# Fitting a nanobody to a mycobacterial DUF732 protein

An arginine stands out on one helix of the target, a DUF732 domain-containing protein from Mycobacterium. It offers a positive charge beside a run of leucines and valines, while a neighboring helical stretch supplies glutamines, asparagines and alanines. Every binding outcome here comes from a prediction, and the structures too are computed rather than measured.

Target sequence: MRRVRHVHMRLGGAAVAAALYAVASAGTASAGYPGVPEWYSQAQEHLANTANFMQAAVNAIEANDINALRSACSAVHDEQTIGLQAHLPTPDPALTAALQSEINDFHTATHLCMSLGPNSTPEDLERADAFVHQAIEDLRLVNDILVADLS

Starting nanobody: ELQLVESGGGLVQAGGSLTVSCAASGRNFRDAAMAWSRQAPGKERELVAGIVTNGSTNYADTVKGRFTISRDNAKNTLYLQMNSLKPEDTAMYYCAAAVVFPLLDLSFYAYWGQGTQVTVSG

Computed backbone of the complex, before any changes:
Amino acid sequence: MRRVRHVHMRLGGAAVAAALYAVASAGTASAGYPGVPEWYSQAQEHLANTANFMQAAVNAIEANDINALRSACSAVHDEQTIGLQAHLPTPDPALTAALQSEINDFHTATHLCMSLGPNSTPEDLERADAFVHQAIEDLRLVNDILVADLS
Amino acid sequence: ELQLVESGGGLVQAGGSLTVSCAASGRNFRDAAMAWSRQAPGKERELVAGIVTNGSTNYADTVKGRFTISRDNAKNTLYLQMNSLKPEDTAMYYCAAAVVFPLLDLSFYAYWGQGTQVTVSG
């Protein structure tokens, strides 16, 4: 038996509408998904730390500082693959699947980043960047599910 | 859950200064990445400034050096200090908080205020 739900869609352009849509949804009970708000309050620190270290990585790139970049990537790796991973599964299986996918993408991206050195090629940098973008696409799905679960 | 209310908008002369504030109520303000965005009539909403939980900031090029974003976690309040205001800064200013972290992409901001109008004359 083949599952029709193997098809996945990329979300383009709809993100602004989703942000404005939150007001329209306020009229229904905001129960969301039972247990997810409590889960989020415990896991949110790792998402916040990931954001802090991603900003550090951007700053390191702008400063052309490879040691700072590798250190920032190592920190992202740990927040995702150790910190956030330890909070799976969530109460919502769809959220769990989306989070596992983005954690796996960050795992790949951060290992490519930590392997960068004086012998790295522009192609090595492009490959690491491509996996970061894939991780960000996975985060769009996480965001959509989590917004619904928290509303 | 997290609710955001902006205040401090108004009419100001070109070259003047204004501070807008965003009061957050509910849980998890300390751990949210936050931002100010703005929308002028007939224009797309744009990110103005963002701040992550460790206090690191980013700014749109159009406001760098003139605007300062800050947060006070004890008061659950986000601020935007706007100096050297220009007529093109006229817009509705919105406070936002992220569920996940990408500061440069407004689609990840799940919580939004109703906005406060800033009008720069002259």

Residues are numbered sequentially along each chain, not by an antibody scheme. Each design makes one swap in the incumbent, the best binder so far. CDR1, CDR2 and CDR3 are the binder's variable loops.

## T53S

In CDR2, T53 makes backbone and side-chain hydrogen bonds with target N52. Serine is predicted to be beneficial, and this design becomes the incumbent. Both bonds survive, and the binder shifts so that its V52 reaches target A51. Removing threonine's methyl group probably lets the loop settle more comfortably.

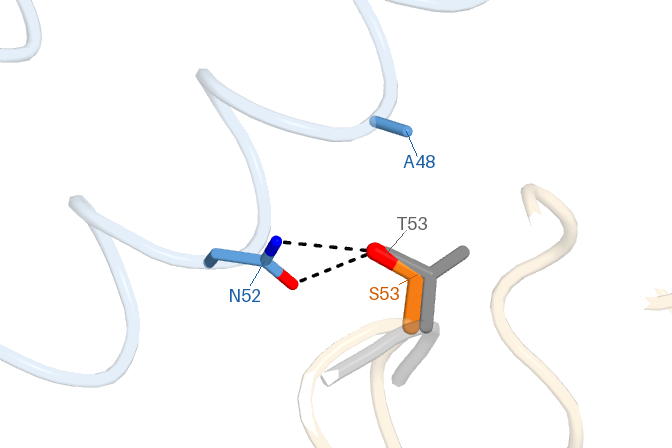
T53S beside target A48 and N52, with the old side chain gray, the new one orange and target residues blue. Only one of the repeated predictions is pictured each time, with dashes for its possible hydrogen bonds; the description keeps to bonds found in a majority of the models.

## F108Q

The ring of F108 in CDR3 lies against target I136, L139, R140 and N143. Glutamine is predicted to be strongly deleterious and is dropped. The binder cannot be placed reliably, perhaps because a flexible amide poorly replaces a broad hydrophobic face.

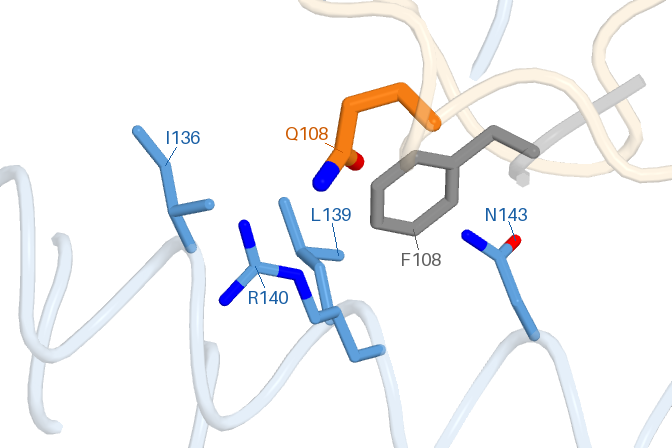
F108Q with target I136, L139, R140 and N143.

## S53E

Glutamate replaces S53, the CDR2 serine bonded to target N52. The prediction is deleterious, so serine stays. E53 keeps the bonds and touches target A48, but the binder moves, separating its N28 from target Q44 and its V99 from target L146. Fitting the longer side chain seems to cost packing elsewhere.

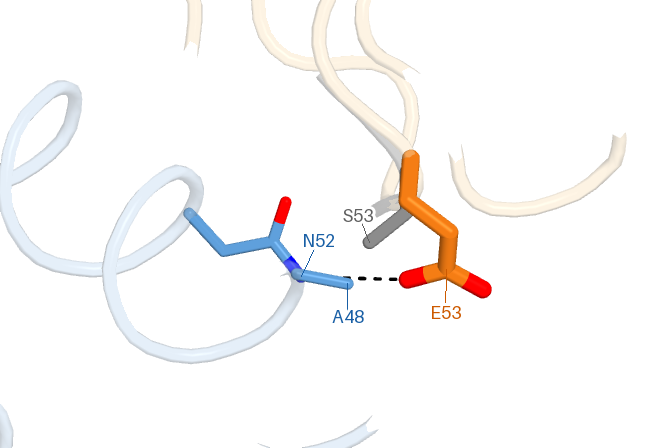
S53E with target A48 and N52.

## V52Y

V52 in CDR2 nestles against target A51, N52 and Q55. A swap to tyrosine is predicted to be deleterious and is not kept. Y52 still touches A51 and Q55, but binder S53 and N54 lose their backbone hydrogen bonds with target N52. The ring likely pushes the loop out of position.

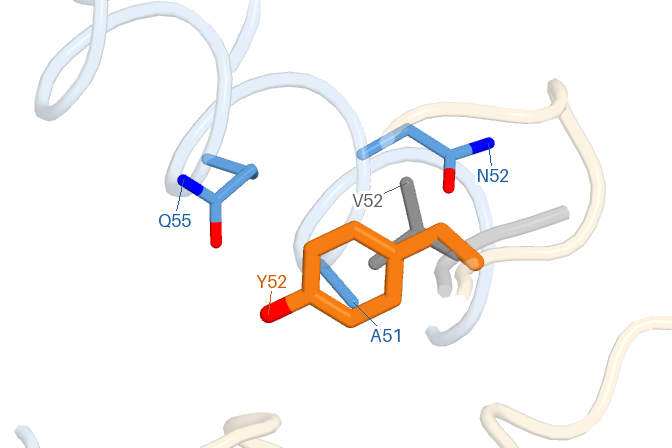
V52Y with target A51, N52 and Q55.

## S56R

Further along CDR2, S56 rests against target Q55. With arginine, the predicted effect is strongly deleterious, and the incumbent stands. No dependable model of the complex emerges, so it is unclear whether bulk or charge is responsible.

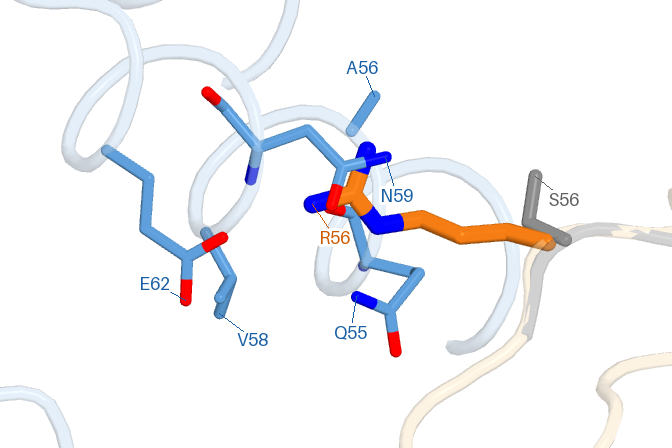
S56R near target Q55, V58, N59 and E62.

## V52Q

This design puts glutamine in place of the CDR2 valine that contacts target A51, N52 and Q55. It is predicted to be strongly deleterious, and valine remains. The binder's placement is uncertain, but together with tyrosine, the result suggests a need for a compact, nonpolar side chain.

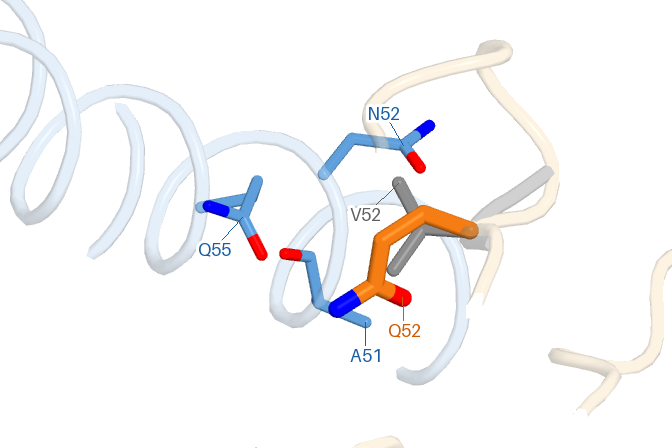
V52Q with target A51, N52 and Q55.

## D31Y

D31 in CDR1 touches target Q44. Tyrosine here is predicted to be strongly beneficial and is carried forward. Y31 spans target Q44, E45 and A48. As the binder shifts, its L103 meets target Q55 and its V99 leaves target L146. The gain plausibly comes from covering more helix and removing a negative charge near E45.

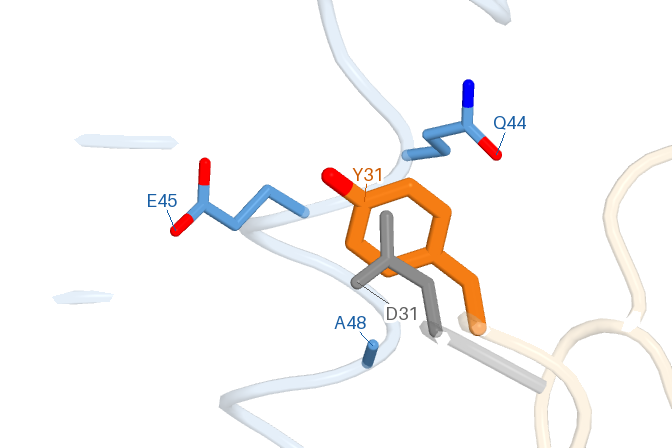
D31Y with target Q44, E45 and A48.

## D105Y

In CDR3, D105 forms a salt bridge with target R140. Swapping it for tyrosine is predicted to be strongly deleterious, so aspartate is retained. The modelled complex is too uncertain to read, but a neutral ring cannot pair charges with arginine, which is the likely cost.

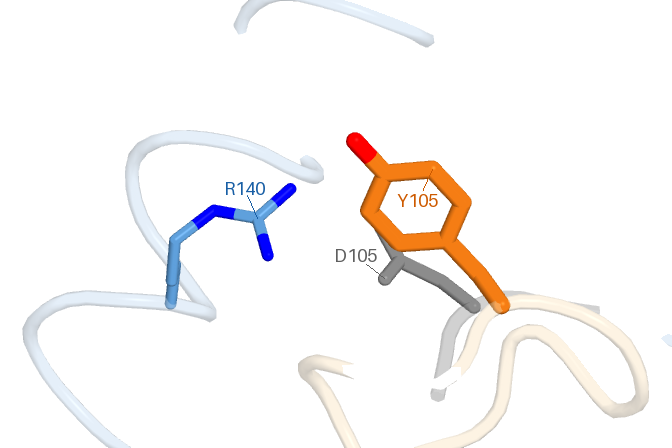
D105Y beside target R140.

## F101N

F101 in CDR3 contacts target A51, M54 and L139. Asparagine is predicted to be neutral, leaving the incumbent in place. N101 only grazes A51. Meanwhile, binder V100 gains target L47, and binder V99 trades its backbone hydrogen bond with target Y40 for packing against Y40 and L146. These adjustments may offset the missing ring.

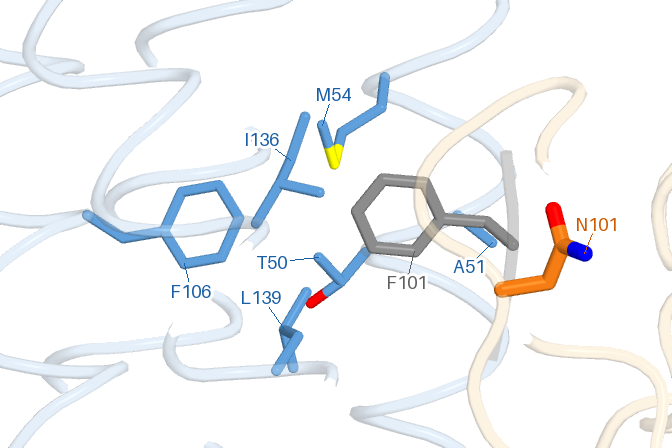
F101N with target A51, M54, F106 and L139.

## V52Y, revisited

With Y31 now in the binder, tyrosine again replaces the CDR2 valine lying against target A51, N52 and Q55. This time the swap is predicted to be strongly deleterious, and it is discarded. Y52 gains a hydrogen bond to Q55, but binder L103 loses that residue, and the backbone bonds of binder S53 and N54 with N52 disappear again. The new bond apparently cannot repay the disturbance.

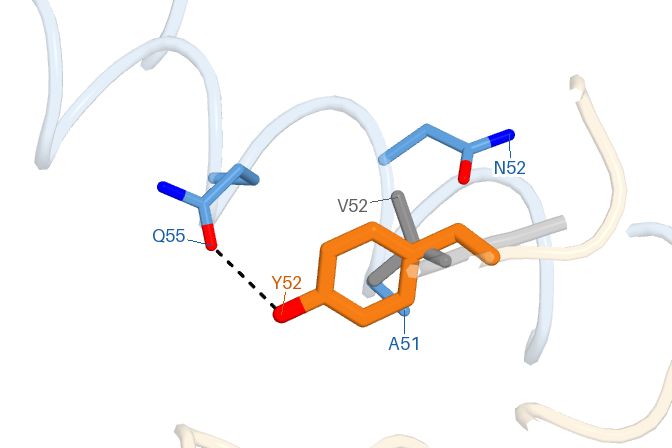
V52Y among target A51, N52 and Q55.

## S53Q

Glutamine takes the place of S53, a CDR2 hydrogen-bonding partner of target N52. The predicted effect is strongly deleterious, so serine stays. Q53 reaches target A48 and keeps the backbone bond with N52, but loses the side-chain bond. Its polar end probably extends too far.

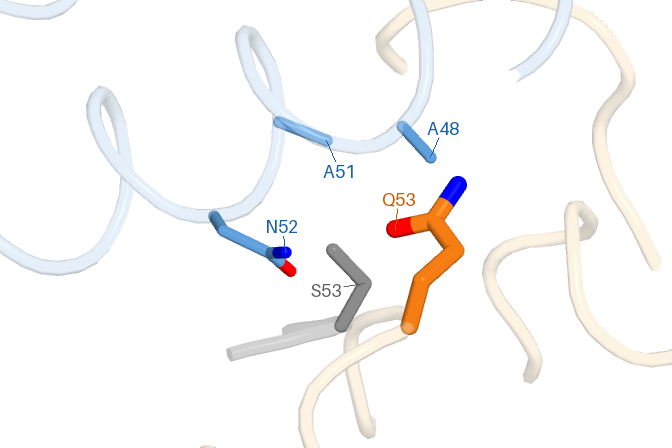
S53Q with target A48, A51 and N52.

## F101G

Glycine removes the CDR3 ring that sits against target A51, M54 and L139. This is predicted to be beneficial, giving a new incumbent. G101 only skims A51 and L139, but binder V100 now meets target L47 and binder P102 meets target M54. Binder V99 exchanges its backbone bond with target Y40 for packing. Glycine may let its neighbors settle better than phenylalanine or asparagine does.

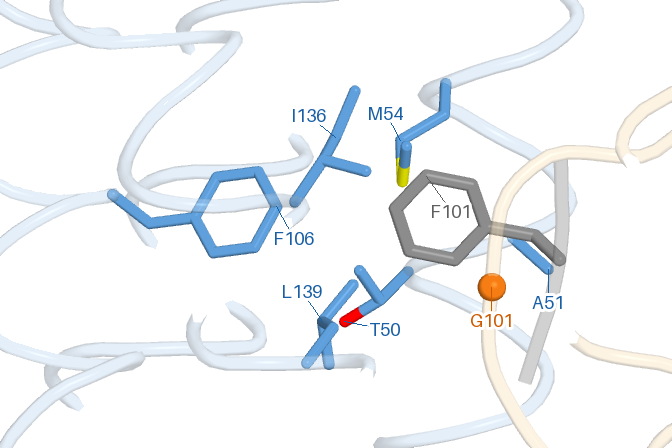
F101G with target A51, M54, I136 and L139.

## Y111V

At the end of CDR3, Y111 brushes target V147 and L150. Valine is predicted to be deleterious and is set aside. The binder shifts, and V111 makes no consistent target contact. Such faint contacts explain little, though the tyrosine might support the loop's base.

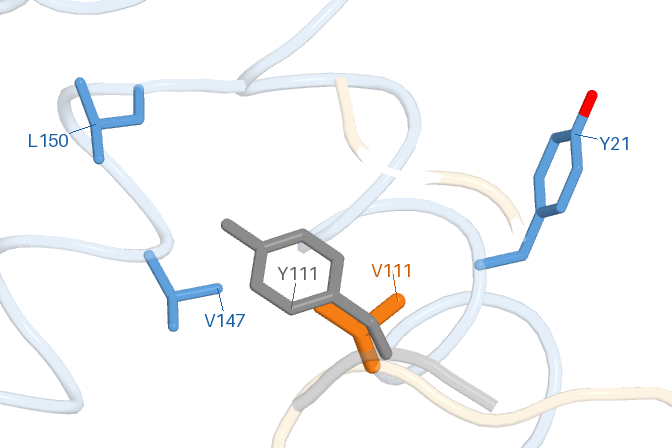
Y111V with target Y21, V147 and L150.

## Y31F

This swap removes the hydroxyl from Y31, the CDR1 ring covering target Q44, E45 and A48. The prediction is neutral, and the incumbent keeps tyrosine. F31 covers the same residues, although binder V100 loses target L47. The ring therefore seems to matter more than the hydroxyl.

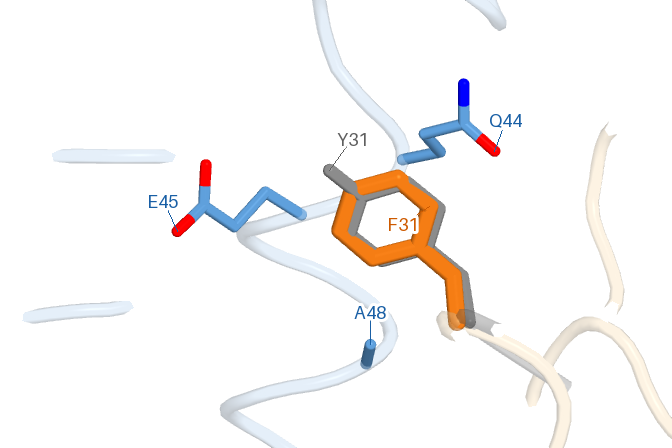
Y31F with target Q44, E45 and A48.

## S53H

Back in CDR2, histidine replaces the serine bonded to target N52. It is predicted to be strongly deleterious and is not adopted. H53 touches target A48 but loses both bonds, and binder N54 loses its backbone bond with N52. Binder V52 and P102 also lose packing, despite gains at binder V99 and Y111. As with the other larger residues here, crowding is a plausible cause.

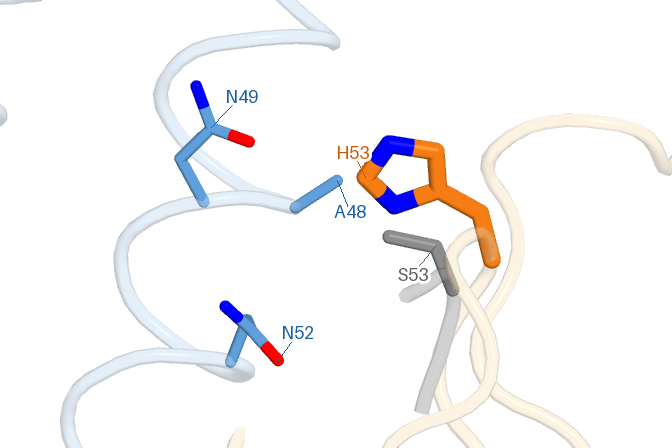
S53H with target A48, N49 and N52.

## L103D

L103 in CDR3 leans on target Q55. Aspartate is predicted to be deleterious, so leucine remains. D103 finds no steady partner, and binder V100 moves from target L47 to L139. Binder P102 loses target I136, and binder F108 loses a backbone hydrogen bond with target N143. A short, charged side chain may favor water and unsettle the loop.

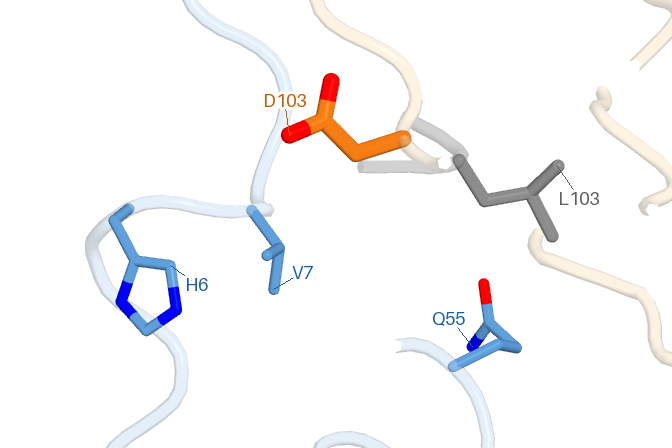
L103D with target H6, V7 and Q55.

## L104T

L104, also in CDR3, makes only glancing contact with target R2. Threonine is predicted to be beneficial and joins the incumbent. T104 just brushes target Q55, while binder V100 gains target L139 and binder N58 loses Q55. The contacts give no clear explanation, though a smaller, more polar residue may help the loop sit better.

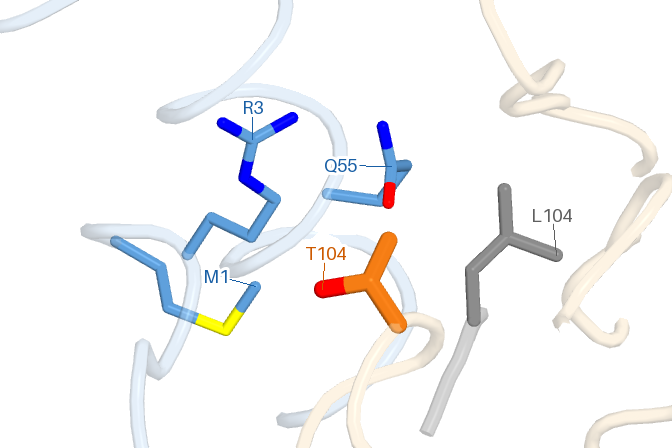
L104T with target M1, R3 and Q55.

## The overall best design

The best design carries D31Y, T53S, F101G and L104T. Together, these swaps are predicted to be strongly beneficial relative to the start, and the interface is modelled with confidence.

Final nanobody: ELQLVESGGGLVQAGGSLTVSCAASGRNFRYAAMAWSRQAPGKERELVAGIVSNGSTNYADTVKGRFTISRDNAKNTLYLQMNSLKPEDTAMYYCAAAVVGPLTDLSFYAYWGQGTQVTVSG

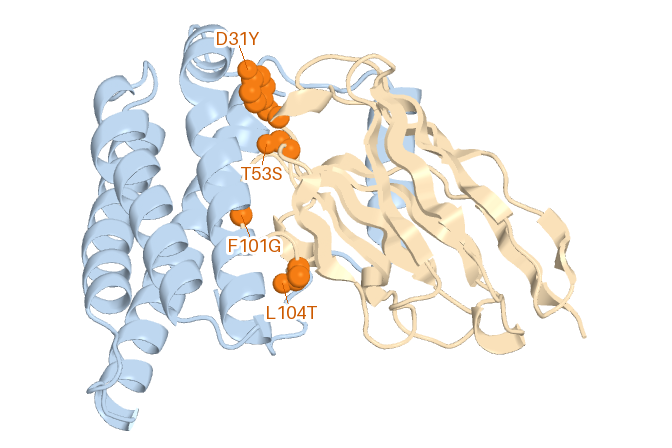
The final complex, with the target pale blue, the binder pale orange and side chains that differ from the start as orange spheres.

## What this target wants

Along the target helix from Q44 to Q55, the predictions favor an aromatic ring at binder position 31 and a compact CDR2. Valine at 52 and serine at 53 preserve that loop's hydrogen bonds with target N52. Larger residues at either position fare worse, as does arginine at binder position 56.

Around target R140, they favor a negative charge at binder position 105 and a hydrophobic ring at 108, with binder S107 adding a hydrogen bond. Elsewhere in CDR3, glycine at 101 appears to let V100 and P102 do the packing. Leucine is preferred to aspartate at 103, threonine to leucine at 104, and tyrosine to valine at 111.

Above all, the predictions argue against crowding CDR2, breaking the salt bridge to target R140, or trading the binder's F108 for a polar side chain.